# Fitting a helical minibinder to a ketosteroid isomerase-like protein

The target is a ketosteroid isomerase-like protein from Actinomycetes. The site is an exposed helix and the loops and helices around it, and an 85-residue minibinder lays two helices of its own across this surface.

Target sequence: MSHPPASHRPASHHPGASRPTTAASRPTTDEARRLHTNAVVDRGLELLLAHDMTAFALLWAPDGTMEFPFAAAGQPARLDGQAAVVDYLAGYTAMLDVRGIASQTRHQTADPSTVVVEFEVEGVAVATQKPYRLGYIAVISVGDDGIVTYRDYWSPQAAAEVLGQPA

Starting binder: MSEKQREILEEFERDLKQGFKKIFKKFMEKVFQFIRHAYEDGEFEPEYVAKRVGNMFDNFGMEFHMYLVFQLEDLERAMKEAEKQ

A model of the two together, with the target as the first chain:
């Protein structure tokens, strides 16, 4: 017999073991983390469009944060925890009715838990009923319990042009 | 105040009122969504729910403040332009 079968079974396949035994469902730690990170982002975009504030906020780890590095005066710079995210989204979505993601580009980083998402939202500015389009950059880090940090880079100048237009 | 400036101010007041009505209606829809979730999740306690709704109102106030600043800046520009005429 010159060769074993093409598959090499780990020696850890023992009776009574409750451990996972198939390698095909276990990518490397980095690969698994990267898949998980991107799945959380995918789900976040789905929930944003579904307008389900509670489910969207549940993507955060219990003590995770949302940050707004370019926040305008009078806007929060940081939200701590799921409840703060829900409470914030109630006000935000009252102003800007998100109806679609017009474009998205993702940049994987050297840290498999962190992804950068460039995306453009389209929808309706509620006060005027006029269509709008706004671009964002989000830097999202995902841990074992959900989103640890979500840094939402938005342009106050762009937002002012959308929100300051007359009816 | 000139007649032109008076007309500009009156239009602003109407527009702000109509915009607020739309924004507030949408905001209250989110408040009611939260209240329904609190019942469904077995977390309904009136003082707690009222406190959370209060937090939502605080955030709504901050968003409205930003909107209002932009609207007031536009009004100021229009009034100054009308003053030149």
């Amino acid at each position: 017999m010159s060769h074993p079968p093409a598959s090499h079974r780990p020696a850890s396949h023992h009776p009574g073991a409750s451990r996972p035994t198939t390698a095909a469902s276990r990518p490397t730690t980095d690969e698994a983390r990267r898949l998980h990170t991107n799945a959380v982002v995918d789900r976040g975009l789905e929930l944003l469009l579904a307008h389900d504030m509670t489910a969207f906020a549940l993507l955060w780890a219990p003590d995770g944060t949302m940050e707004f590095p370019f926040a305008a005066a009078g806007q929060p710079a940081r939200l701590d925890g799921q409840a703060a995210v829900v409470d914030y989204l109630a006000g935000y979505t009252a102003m800007l009715d998100v109806r679609g993601i017009a474009s998205q580009t993702r940049h994987q980083t050297a840290d498999p838990s962190t992804v950068v998402v460039e995306f453009e939202v389209e929808g309706v500015a509620v006060a005027t009923q006029k269509p709008y389009r706004l671009g964002y950059i989000a830097v999202i880090s995902v841990g074992d319990d959900g989103i640890v940090t979500y840094r939402d880079y938005w342009s106050p100048q762009a937002a002012a042009e959308v929100l300051g237009q007359p009816a | 105040m000139s007649e032109k400036q008076r007309e500009i101010l009156e239009e602003f007041e109407r527009d702000l009122k109509q915009g607020f009505k739309k924004i507030f209606k949408k905001f209250m829809e989110k408040v009611f969504q939260f209240i329904r979730h609190a019942y469904e999740d077995g977390e309904f306690e009136p003082e707690y729910v009222a406190k959370r709704v209060g937090n939502m109102f605080d955030n709504f106030g901050m968003e409205f403040h930003m909107y209002l600043v932009f609207q007031l800046e536009d009004l100021e520009r229009a009034m100054k332009e009308a003053e030149k005429q």

All structures and binding effects here are computed rather than measured, so they may be mistaken. Each variant is made from, and compared with, the current lead, which at first is the starting binder.

## Along the target's central helix and its flanks

The first variant is R52→W. On the binder's second helix, R52 rests against target A83 and forms a salt bridge with target D87. Here is the verdict: the variant is predicted to bind far worse. It has no reliable modelled position on the target. Tryptophan cannot pair with aspartate as arginine does, so the lost charge is a plausible cause.

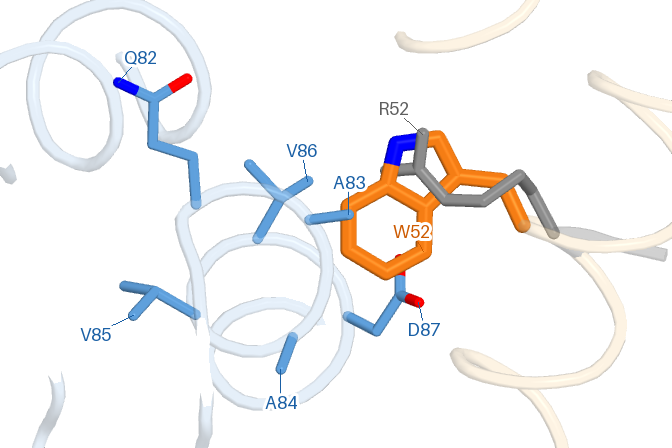
R52→W laid onto the earlier pose near target A83 and D87, with the old side chain gray, the new one orange and target residues blue. In every panel, a dashed line is a polar contact in that particular model; a bond that most other predictions lack is treated as absent in the text.

F60→L changes a binder ring that lies against target A94. When it is introduced, the predicted complex is much weaker, and its arrangement is uncertain. Alanine offers only a methyl group, and leucine may lack the reach and breadth to cover it.

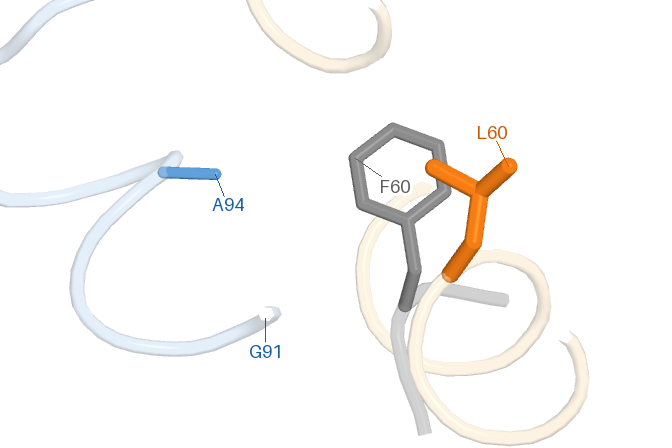
F60→L overlaid on the earlier pose, beside target G91 and A94.

Farther along the same helix comes F70→V/Q71→W. Binder F70 touches target A160 and L163, while binder Q71 hydrogen-bonds to the backbone of that leucine. Basically, the pair pushes predicted binding sharply downward. No dependable complex emerges. Valine could leave a gap or tryptophan could crowd the edge, but their effects cannot be separated.

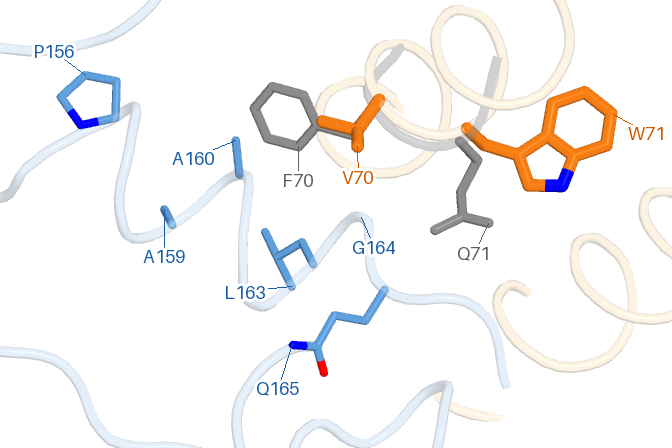
F70→V/Q71→W on the earlier pose, near target A160, L163 and G164.

On the binder's first helix, I23→L alters a side chain nestled among target A94, M95 and A127. This variant is expected to bind far worse, and it cannot be placed with confidence. The two residues match in size and are both nonpolar, which suggests that the branching of the side chain matters here.

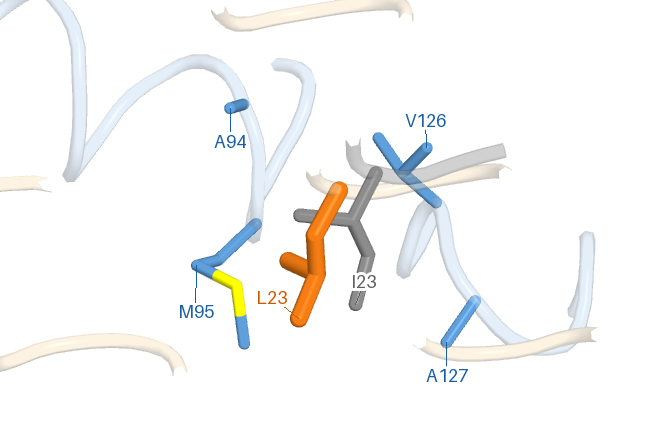
I23→L on the earlier pose, among target A94, M95, V126 and A127.

F27→V/M56→N changes both binder helices. Each old residue touches target A90, and the methionine also meets target D87. With these mutations in place, the modelled complex is much weaker and has no settled geometry. Both shrink a side chain, so either may strip nonpolar cover from the target helix.

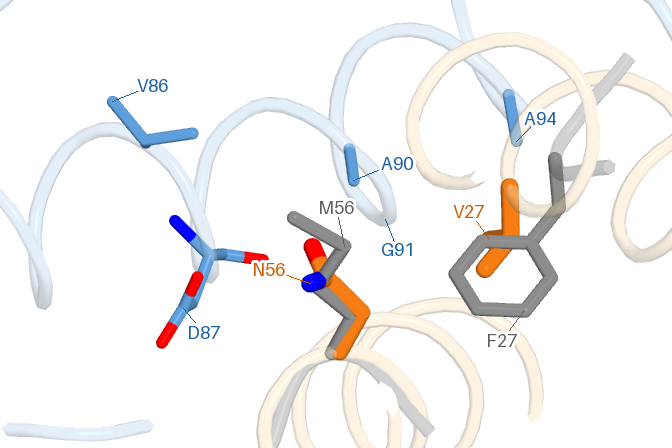
F27→V/M56→N on the earlier pose, along target D87, A90 and A94.

In G19→Y/M66→S, binder G19 only grazes target A127, whereas binder M66 leans on target Q75 and W154. Together the mutations drive predicted binding far down, leaving no trustworthy contacts to inspect. Added bulk at the glycine and lost packing at the methionine are both possible causes.

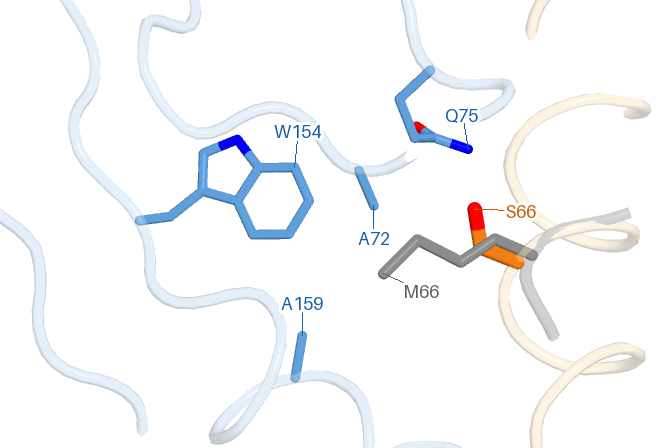
M66→S on the earlier pose, near target Q75 and W154.

## Around target D52, D87 and T93

Next is K30→N/Q33→T. Binder K30 lies against target M53 and A90, and binder Q33 hydrogen-bonds to the backbone of target H51. This variant is predicted to bind better, and it becomes the current lead. Binder N30 still touches target A90, and now hydrogen-bonds to its backbone and to target T93. Binder T33 merely brushes the surface, while binder H37 gains a hydrogen bond to target D52. The short amide probably suits the nearby polar groups well enough to offset bonds lost elsewhere, though neither mutation is tested alone.

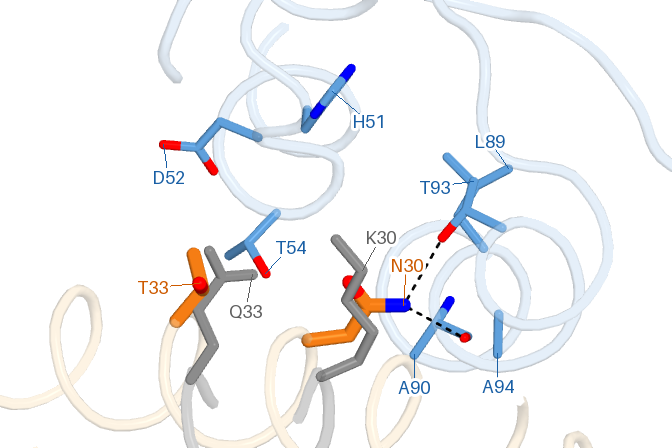
K30→N/Q33→T with target H51, D52, A90 and T93.

D41→W/M56→R replaces a binder aspartate that skims target L58 and the methionine over target D87 and A90. When the pair is introduced, the computed complex is much weaker, with no clear placement. Both variants that make binder position 56 polar fare badly, hinting at a nonpolar preference, but each carries a second mutation.

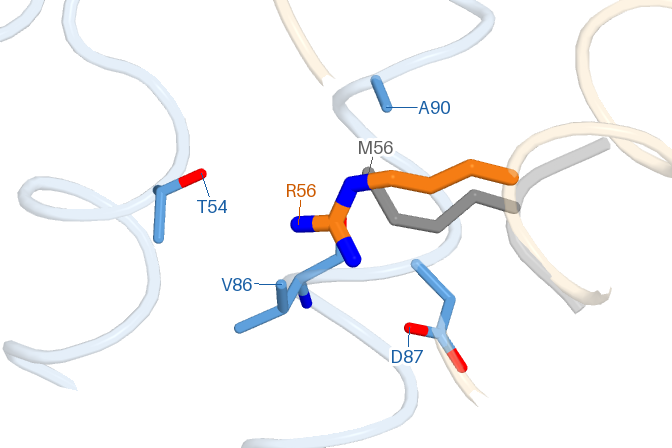
M56→R on the earlier pose, beside target V86, D87 and A90.

K22→S/R52→M removes two positive charges. Binder K22 touches target V126 and Q129; binder R52 bonds to the backbone of target A83 and pairs with target D87. Predicted binding falls steeply, and the binder's position becomes uncertain. As with R52→W, losing the salt bridge may be responsible, although the serine could contribute.

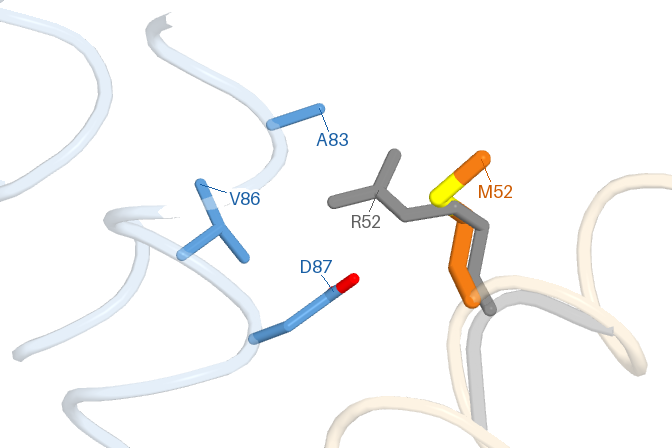
R52→M on the earlier pose, near target A83, V86 and D87.

## The nonpolar surface from target Y88 to A127

E63→F changes a binder glutamate that, in the current lead, rests against target M95. The prediction for this variant is far better binding, and it takes over as the current lead. Binder F63 keeps that contact and adds target Y88, G91 and Y92. Glycine leaves room on a helix surface, and the surrounding tyrosines and methionine likely welcome a ring more than a charge that must shed water to fit.

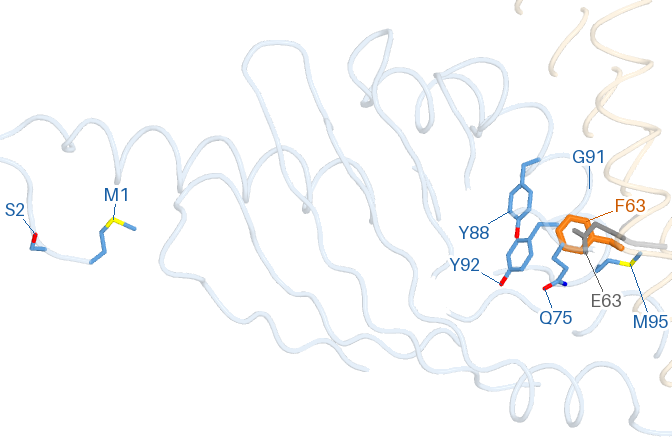
E63→F among target Y88, G91, Y92 and M95.

F27→N/F63→I replaces that ring along with binder F27, which covers target A90 and A94. Once both are introduced, the modelled complex is much weaker. Binder N27 no longer reaches target A90, and binder I63 loses target Y88. Smaller side chains seem to cover the helix less fully, though the share of each is unknown.

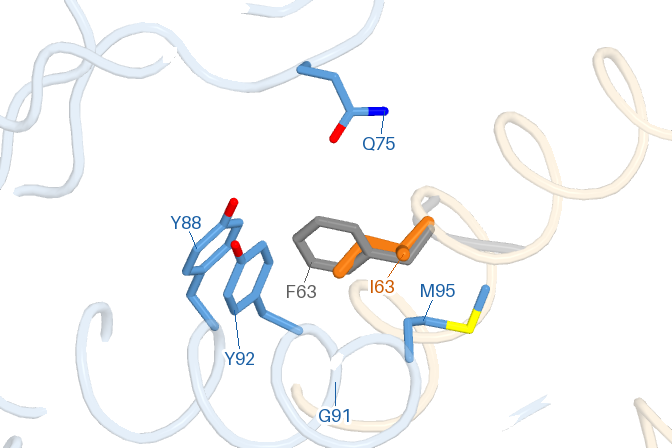
F63→I with target Y88, G91, Y92 and M95.

G19→I/I23→Y enlarges binder G19, at the fringe of target A127, and binder I23, which meets target M95, V126 and A127. In short, this pushes expected binding far downward. Binder I19 now contacts target A127 and binder Y23 keeps its predecessor's partners, but binder K22 leaves target V126 and Q129, and binder K26 loses its salt bridge to target D97. The extra bulk may disturb how the first helix sits.

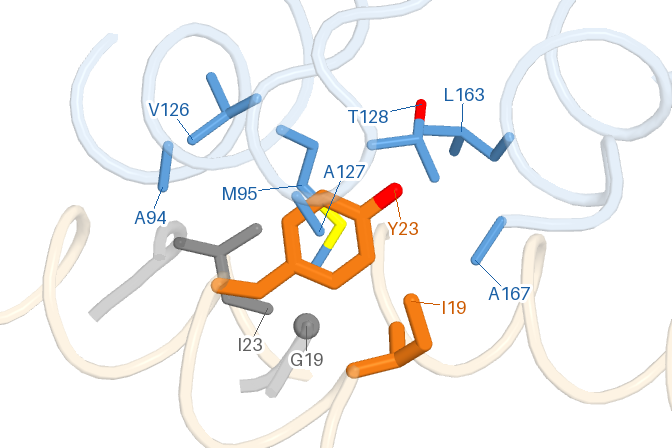
G19→I/I23→Y near target M95, V126 and A127.

K22→N/N59→Y alters the binder lysine beside target V126 and Q129, and an asparagine that touches target D87 and Y88 and bonds to the former's backbone. This variant is computed to bind better and is carried forward as the current lead. Binder N22 hydrogen-bonds to the backbone of target A127, while binder Y59 spans target L79, D87 and Y88. The new bond, the broader packing or both could account for the gain.

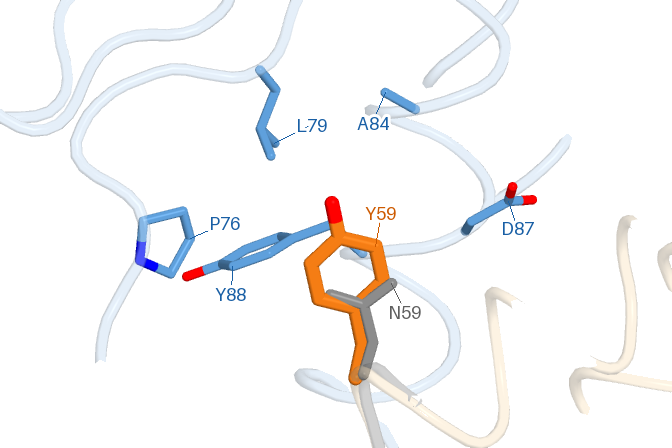
N59→Y beside target L79, D87 and Y88.

Y59→F/D74→A removes that tyrosine's hydroxyl and trims binder D74, which scarcely reaches target G164 and P166. With these changes, the predicted complex is about as tight as before. Binder F59 retains the same partners and binder A74 stays marginal, suggesting that the hydroxyl adds little.

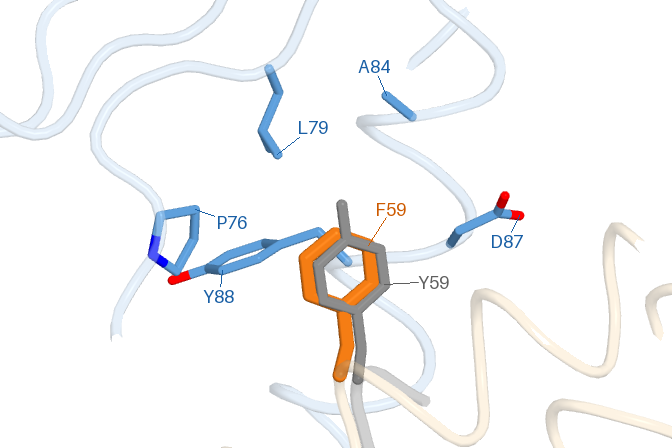
Y59→F beside target L79, D87 and Y88.

## Polar contacts along the binder's first helix

N30→D puts a charge on the binder residue that hydrogen-bonds to target T93 and the backbone of target A90. It moves predicted binding downward. Binder D30 keeps the threonine bond but loses the backbone one, probably because aspartate lacks the amide hydrogens that a backbone carbonyl accepts.

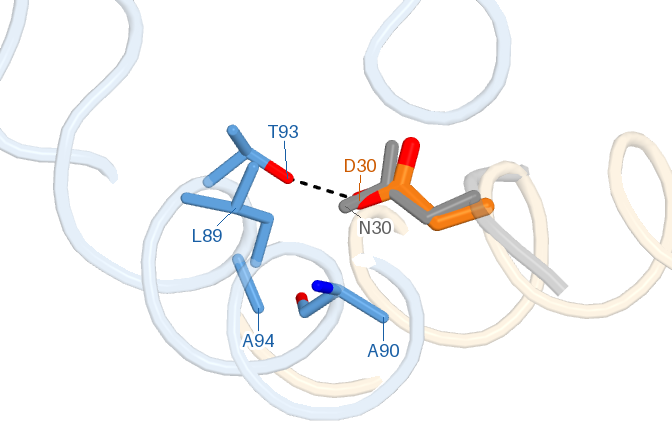
N30→D with target A90 and T93.

D15→E lengthens a binder side chain that only just reaches target A167. This variant is expected to bind about the same, so the current lead stays. Binder E15 makes fuller contact with that alanine, but a touch at the target's chain end is probably worth little.

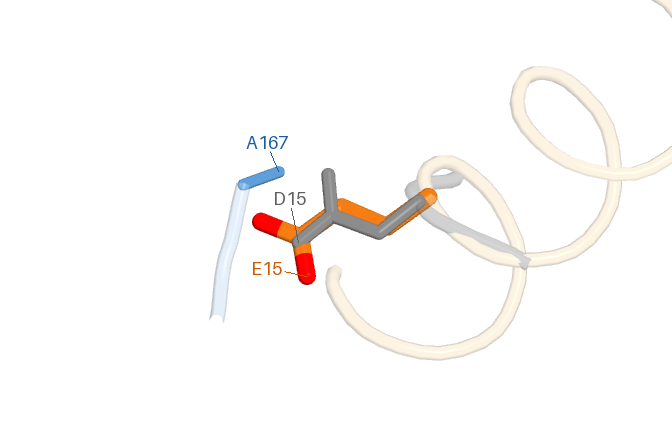
D15→E beside target A167.

K26→E reverses the charge of a binder residue that contacts target A94 and V126 and pairs with target D97. When it is introduced, the predicted strength of the complex is essentially no different, and the mutation is not kept. Binder E26 retains only target A94. The salt bridge may be exposed enough that water readily replaces it.

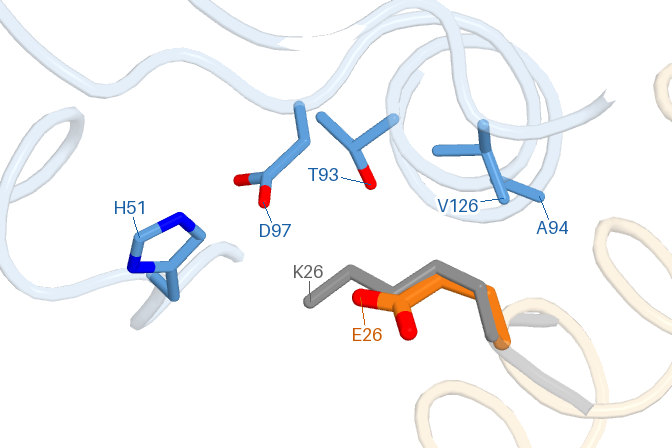
K26→E near target A94, D97 and V126.

## The interface as a whole

The best design carries K22→N/K30→N/Q33→T/N59→Y/E63→F. It is predicted to bind far better than the start, with a confidently modelled interface.

Final binder: MSEKQREILEEFERDLKQGFKNIFKKFMENVFTFIRHAYEDGEFEPEYVAKRVGNMFDYFGMFFHMYLVFQLEDLERAMKEAEKQ

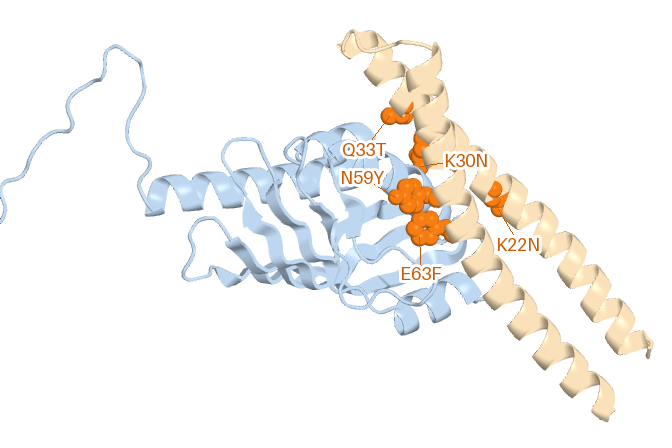
The final complex, with the target pale blue, the binder pale orange and side chains that differ from the start as orange spheres.

The predictions favor broad nonpolar side chains over the target's central helix. The clearest cases are phenylalanine at binder position 63, against target Y88, G91, Y92 and M95, and at binder position 60, against target A94. Beside them, binder position 23 prefers isoleucine even to leucine. Paired mutations give less direct support for either tyrosine or phenylalanine at binder position 59, and for keeping binder F27, M56, M66 and F70.

Around this core, the predictions favor binder R52 opposite target D87 and a neutral hydrogen-bond donor, binder N30, near target A90 and T93. Binder N22 may help similarly at target A127, while binder positions 15 and 26 tolerate the changes tried. The things to avoid, by these predictions, are shrinking the core rings, crowding binder positions 19 and 23, removing the arginine, and placing a negative charge at binder position 30 or 63.